Side-chain preferences of a minibinder against a Neisseria meningitidis phage associated protein

A binder for this site on the phage associated protein of Neisseria meningitidis must cover exposed nonpolar side chains on a set of strands while accommodating the polar and charged groups around them. The variants of a 79-residue helical minibinder compared here meet that problem with different side chains. All structures and binding effects described are computed predictions, and none is measured in a laboratory.

The target sequence is: MSAVFIAPYLTAFHEQEKTFEYAELTVTAPNRSGRAIKLDADGQHYRLSCYGFDSLCTGGNIGRTIRAEQVRAVLSETVGKGFLNGVLLEYRNSGSVYKQ

The starting binder sequence is: NQEAVEMYQGIIDFLTAQILRLLQIQAVLQEMEERLEEEGENEELLEEVYAMLRTVRMLLGILARMYQRAEEMKAEAEQ

Predicted structure:
Amino acid sequence: MSAVFIAPYLTAFHEQEKTFEYAELTVTAPNRSGRAIKLDADGQHYRLSCYGFDSLCTGGNIGRTIRAEQVRAVLSETVGKGFLNGVLLEYRNSGSVYKQ
Amino acid sequence: NQEAVEMYQGIIDFLTAQILRLLQIQAVLQEMEERLEEEGENEELLEEVYAMLRTVRMLLGILARMYQRAEEMKAEAEQ
Repeated sequence: MSAVFIAPYLTAFHEQEKTFEYAELTVTAPNRSGRAIKLDADGQHYRLSCYGFDSLCTGGNIGRTIRAEQVRAVLSETVGKGFLNGVLLEYRNSGSVYKQ
Repeated sequence: NQEAVEMYQGIIDFLTAQILRLLQIQAVLQEMEERLEEEGENEELLEEVYAMLRTVRMLLGILARMYQRAEEMKAEAEQ
């Protein structure tokens, strides 16, 4: 029975990619493992890597929140207290598209 | 071109699986980071965990770029 849940999960990964309209991105203060982007969408908080998005993750943007018109990401289904994770694929802000 | 579409979809599925595995590894490393920071007694191990987190995050970005490229090629093949 457990293998049945794993096989469809591995073959139907489009359900892990999500698109959000009007989601908030906040560049958080760095810790020693690096700087991160917080995505606030659908009542959830996700931590995303700044890798590939250096122009967003500058020091001048720390603590700033952008209400992006669209955000695409691959998100983790696993839920541990204090960590929800994902990978930012692209976002649209003020008509401009930024992507990996 | 239906053969190309199926090929790119296979690549997308593979990349998605790798991304999800790395996200699980990242979650374990983040929990290790939090415990070691709270304890404060093993700075050398904590530095190793930081290095692993930076590496995993870099790999996730590389995979995401490959994922995006594969999706673009699939879309072109559908035309």

On the binder's first helix, Ile19, Leu20 and Leu23 lie against target residues including Val74, Phe13 and Gly86, while Gln26 and Gln30 hydrogen bond to target Asn85. The second helix runs from the target loop carrying Arg32 and Ser33 to the strands bearing Arg72, Leu89 and Lys99. Each trial modifies, and is compared with, the current lead, initially this starting design. Edits always refer to the binder.

As a result of p.Gln68Lys, on the second helix, predicted affinity stays about the same. Glutamine hydrogen bonds to target Arg72 and the backbone of target Leu89. Lysine loses both bonds and brings a like charge near Arg72, but forms a salt bridge with target Glu90, which may compensate. The edit is not retained.

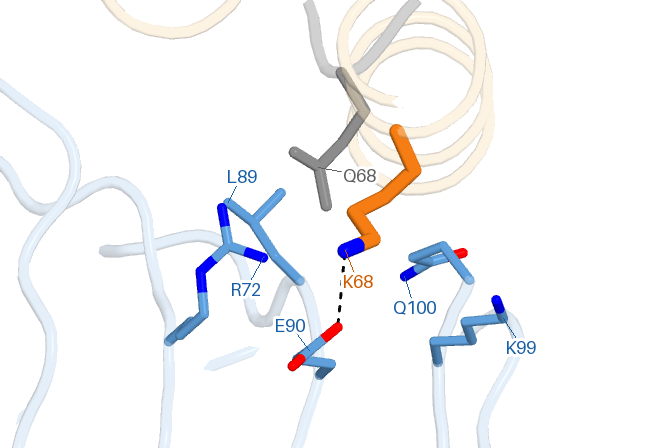
The p.Gln68Lys edit, with the old side chain in gray, the new one in orange, and target Arg72, Leu89, Glu90, Lys99 and Gln100 in blue. Dashes in these pictures mark polar contacts in a single prediction; the text goes by what most predictions agree on, which may be fewer bonds.

Bearing p.Ala17Arg/p.Glu43Asn, the binder is predicted to bind far less strongly. In the current lead, Ala17 on the first helix makes no lasting target contact, and Glu43 on the second pairs with target Arg32. The variant cannot be placed reliably on the target, so contacts cannot show which edit is responsible. Both are dropped.

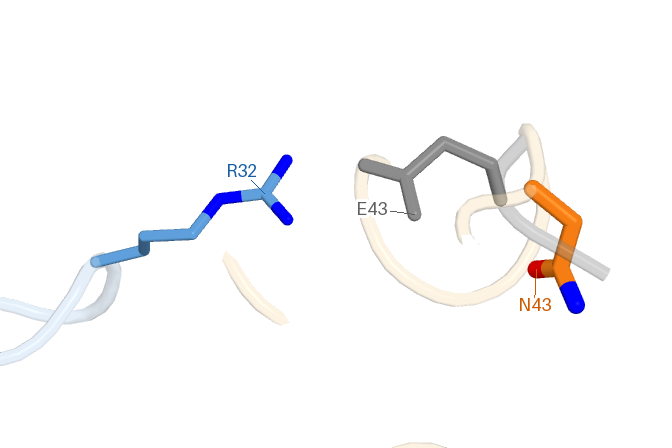
The p.Glu43Asn edit near target Arg32, with the variant laid onto the earlier design's pose.

If p.Arg65Glu is made, the current lead remains by far the better predicted binder. Arg65, on the second helix, rests against target Gln100, the last residue of the sequence shown. The charge reversal may be unfavorable there, but the variant has no dependable binding geometry against which to check this. Arginine stays.

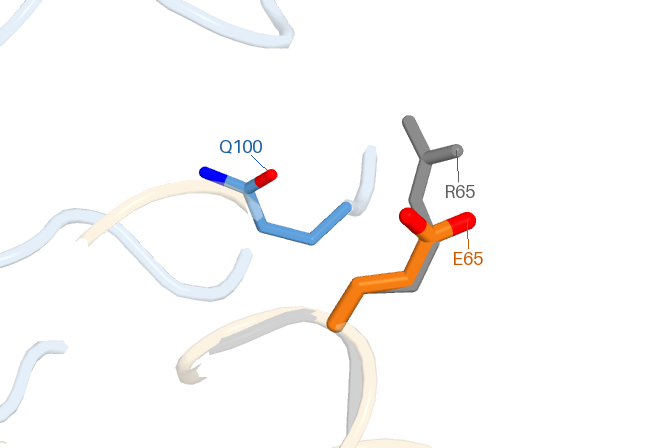
The p.Arg65Glu edit near target Gln100, with the variant superposed on the earlier design's pose.

With p.Arg57Asp, modelled binding improves greatly over the current lead. Arginine, midway along the second helix, hydrogen bonds to target Ser33 but sits close to the positive charge of target Arg47. Aspartate instead hydrogen bonds to and lies against target Ser49. Relief of repulsion and the fit of a shorter polar side chain plausibly both contribute. This variant becomes the current lead.

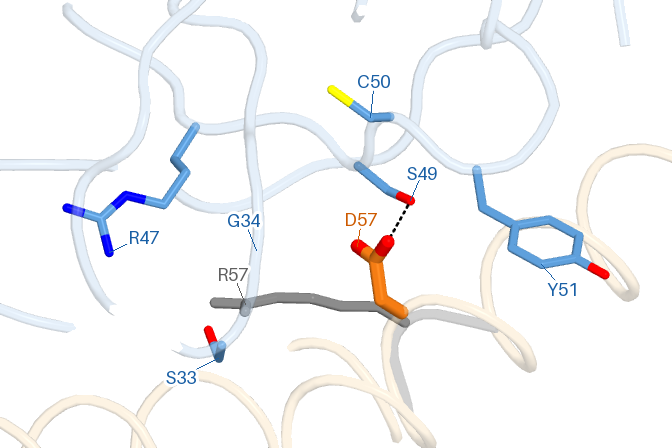
The p.Arg57Asp edit among target Ser33, Arg47, Ser49 and Tyr51.

Assessed computationally, p.Glu72Gln appears to make little difference to binding. Glu72, late in the second helix, forms a salt bridge with target Lys99, whereas glutamine finds no regular partner. The ion pair therefore seems to contribute little, as is common for those exposed to water. The edit is set aside.

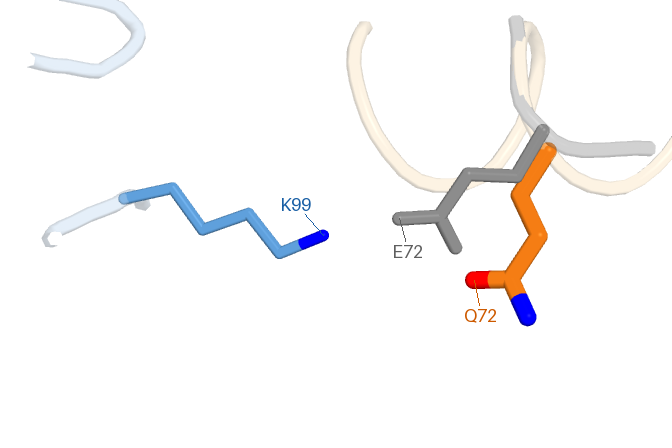
The p.Glu72Gln edit beside target Lys99.

Following p.Glu72Asp, predicted affinity holds. The shorter acid preserves the salt bridge with target Lys99, so neither length nor charge appears decisive among the side chains tried here. The current lead keeps glutamate.

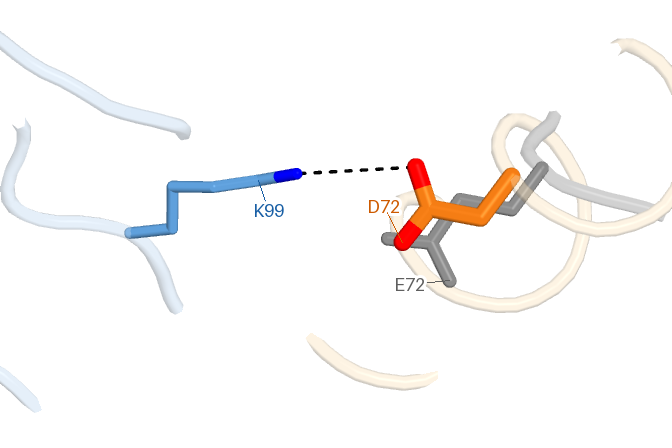
The p.Glu72Asp edit beside target Lys99.

Carrying p.Met58Arg, the binder is expected to bind with essentially unchanged strength. Both side chains reach from the second helix to lie against target Tyr51, and the aliphatic stem of arginine probably stands in for methionine. Met58 remains.

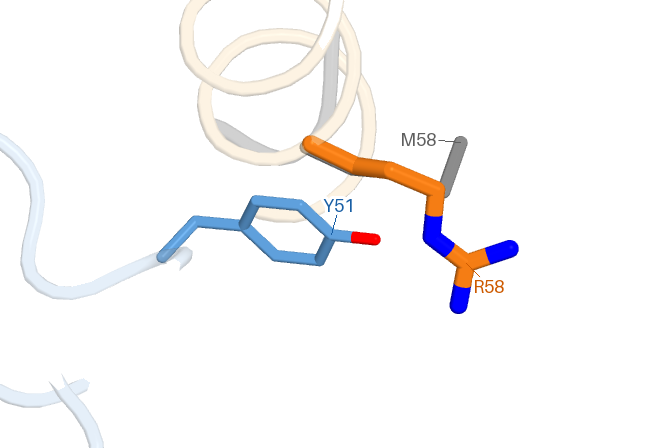
The p.Met58Arg edit next to target Tyr51.

If p.Glu43Trp/p.Gln68Asn is introduced, the current lead is outperformed in predicted binding. Trp43 has no persistent target contact, and target Arg32 loses its salt bridges to binder positions 43 and 47. Asn68 keeps the hydrogen bonds to target Arg72 and the Leu89 backbone, while its packing moves from target Leu89 to Lys99. Binder Ile19 also gains contact with target Val87. The shorter amide may fit better, but neither edit is tested alone, so the gain belongs to the pair. Both are carried forward.

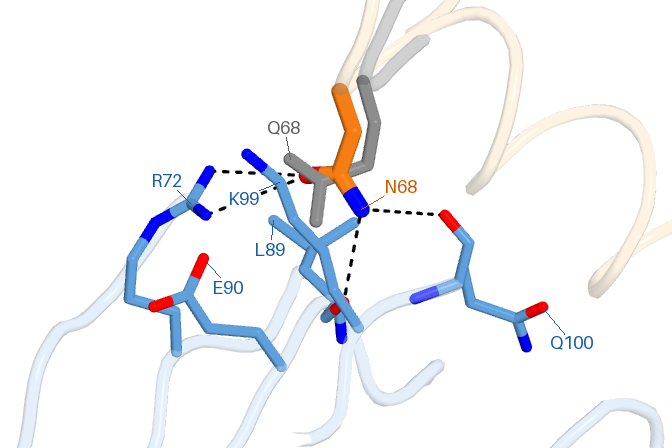
The p.Gln68Asn edit among target Arg72, Leu89, Glu90, Lys99 and Gln100.

With p.Met58Trp/p.Leu60Met, modelled binding deteriorates relative to the current lead. These second-helix positions keep their respective target partners, Tyr51 and Val87, but binder Leu53 loses contact with target Ser33. Altered bulk may disturb the seating of the helix, although the two effects cannot be separated. Neither edit is kept.

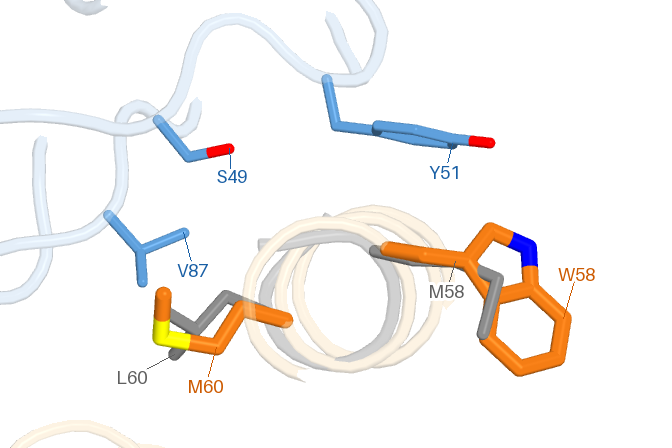
The p.Met58Trp/p.Leu60Met edits with target Ser49, Tyr51 and Val87.

Evaluated by computation, p.Asn68His appears to weaken binding severely. Histidine retains the bond to the target Leu89 backbone and touches target Leu89, Glu90, Lys99 and Gln100, but loses the bond to target Arg72. Lysine gives up that bond without evident cost in the starting design, so a poor fit of the rigid ring is a likelier explanation than the lost bond alone. Asn68 stays.

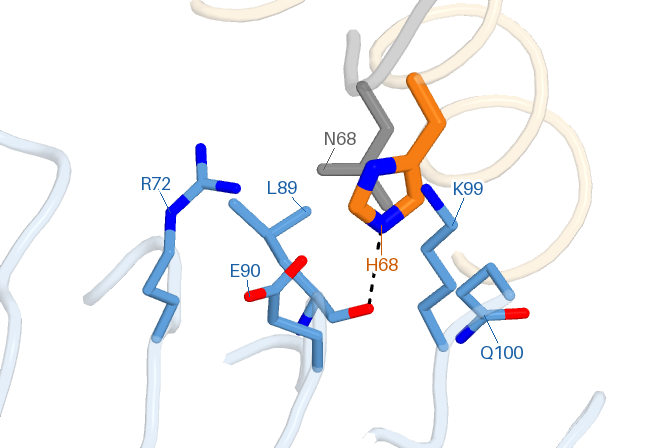
The p.Asn68His edit among target Arg72, Leu89, Glu90, Lys99 and Gln100.

After p.Lys74Gln, predicted affinity is about the same. Neither side chain, near the end of the second helix, engages the target consistently, which probably explains why removing the charge matters little. The edit is not adopted.

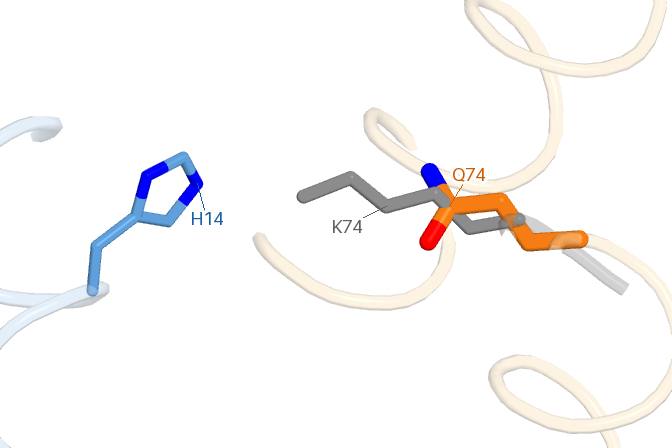
The p.Lys74Gln edit, shown with target His14.

Bearing p.Arg21Ala/p.Glu72Asp, the binder is predicted to bind about as strongly as the current lead. Position 21, on the first helix, has no settled target contact before or after, and Asp72 maintains the pairing with target Lys99. Elsewhere, binder Gln30 meets target Phe83 and binder Asp57 gains a hydrogen bond to target Ser49, while binder Gln26 loses its bond to target Asn85. These changes may offset one another, and neither edit is retained.

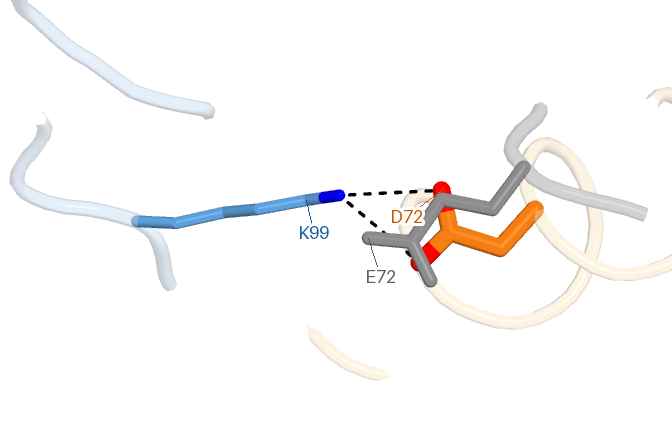
The p.Glu72Asp edit of this pair, with target Lys99.

If p.Ala27Ile is made, the current lead is matched in predicted binding. Alanine, on the first helix, only grazes target Val79, Gly80 and Asn85, and isoleucine merely brushes Asn85. The added nonpolar bulk apparently finds little to cover, and alanine stays.

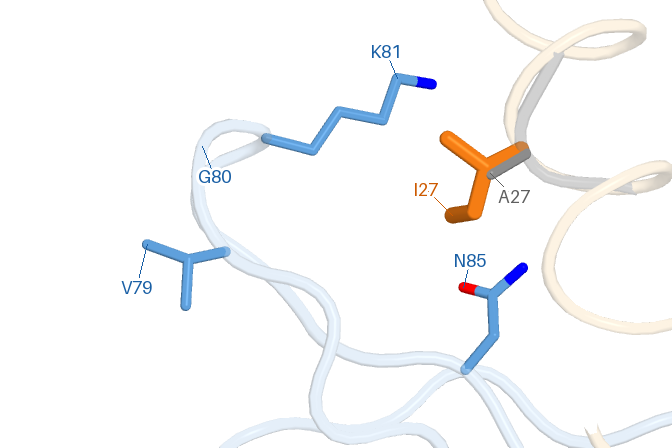
The p.Ala27Ile edit near target Val79, Gly80, Lys81 and Asn85.

With p.Leu20Gly/p.Tyr50Val, modelled binding holds steady. Leu20 lies against target Gln16, whereas glycine only skims target Phe13 and Glu15. On the second helix, Tyr50 covers target Asn31, Arg32 and Ser33, of which valine reaches only Ser33. The binder shifts, and its Thr16, Gln24 and Glu33 gain contacts with target Glu15, Phe13 and the Arg32 backbone, respectively, perhaps making up for the lost packing. The current lead is unchanged.

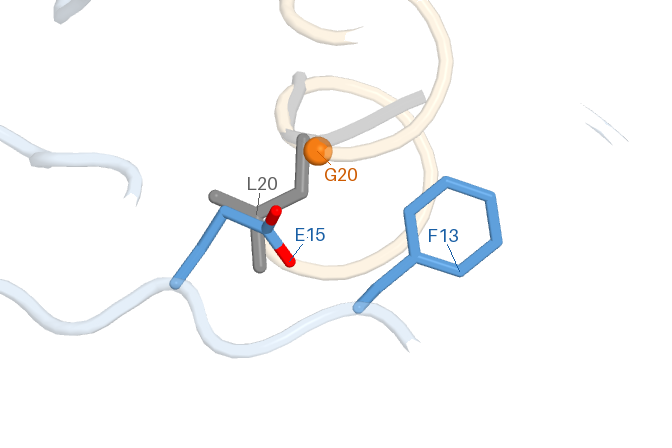
The p.Leu20Gly edit near target Phe13 and Glu15, with the old binder laid onto the new pose.

Examined computationally, p.Ile19Gly/p.Tyr67Trp appears to bind far more weakly. Glycine removes the packing of Ile19 against target Val74 and Val87 and may also loosen the first helix. On the second helix, tryptophan still touches target Glu17 and Val74, but lacks the tyrosine's hydrogen bond to Glu17 and its contact with target Leu89. Either edit or both could account for the loss, and both are discarded.

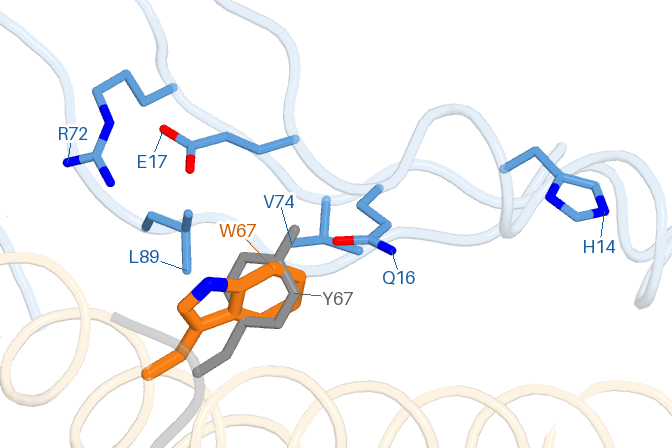
The p.Tyr67Trp edit among target Glu17, Arg72, Val74 and Leu89.

As a result of p.Asp57Asn, predicted affinity increases. In the current lead, Asp57 simply rests against target Ser49, whereas asparagine hydrogen bonds to it. Binder Glu47 and Arg54 gain polar contacts with target Arg32, binder Leu60 moves from target Val87 to Ser49, and binder Asn68 loses its bond to target Arg72. An amide can both donate and accept hydrogen bonds, which may suit the serine. The earlier gain at this position thus probably owes more to replacing arginine with a short polar residue than to adding negative charge. The edit is carried forward.

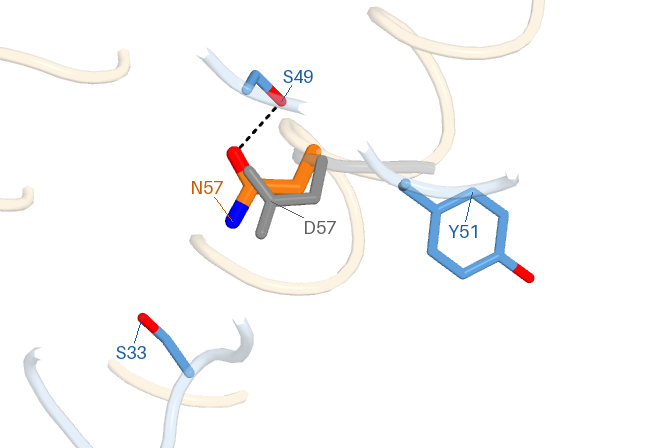
The p.Asp57Asn edit with target Ser33, Ser49 and Tyr51.

The best design of the series differs from the start by p.Glu43Trp/p.Arg57Asn/p.Gln68Asn. It is predicted to bind far better than the starting design, and its interface is modelled with confidence.

Its sequence is: NQEAVEMYQGIIDFLTAQILRLLQIQAVLQEMEERLEEEGENWELLEEVYAMLRTVNMLLGILARMYNRAEEMKAEAEQ

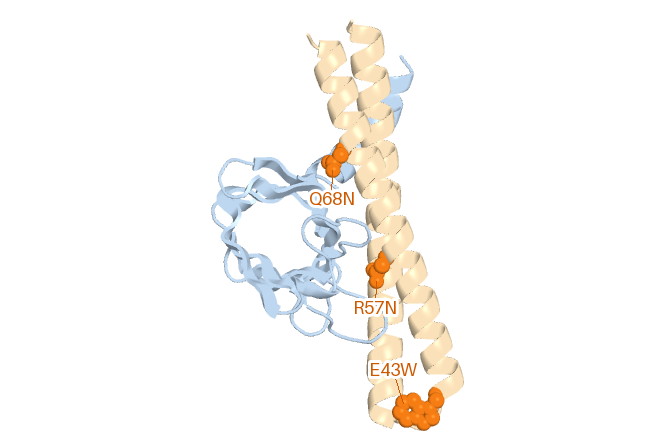
The whole final complex, with the target in pale blue, the binder in pale orange, and side chains that differ from the start as orange spheres.

The predictions most clearly favor a short polar side chain at binder position 57, facing target Ser49, with asparagine ahead of aspartate and aspartate far ahead of arginine. They also favor keeping Arg65 against target Gln100, and an amide at position 68 beside the target Leu89 backbone, although the advantage of Asn68 is seen only together with Trp43. Paired edits support retaining binder Ile19 and Tyr67 over the nonpolar patch around target Val74, along with binder Met58 and Leu60. Binder Leu23, Gln26 and Gln30 contact target Asn85 in the final model, but their importance is untested.

Binder positions 21, 27, 72 and 74 tolerate the edits tried, as do 20 and 50 together, and 58 accepts arginine. The predictions disfavor arginine at 57, glutamate at 65 and histidine at 68, as well as the combinations of Arg17 with Asn43, Trp58 with Met60, and Gly19 with Trp67. Overall, they favor a binder that keeps the target's nonpolar strand surface covered and offers compact amides to the hydroxyl and backbone groups beside it.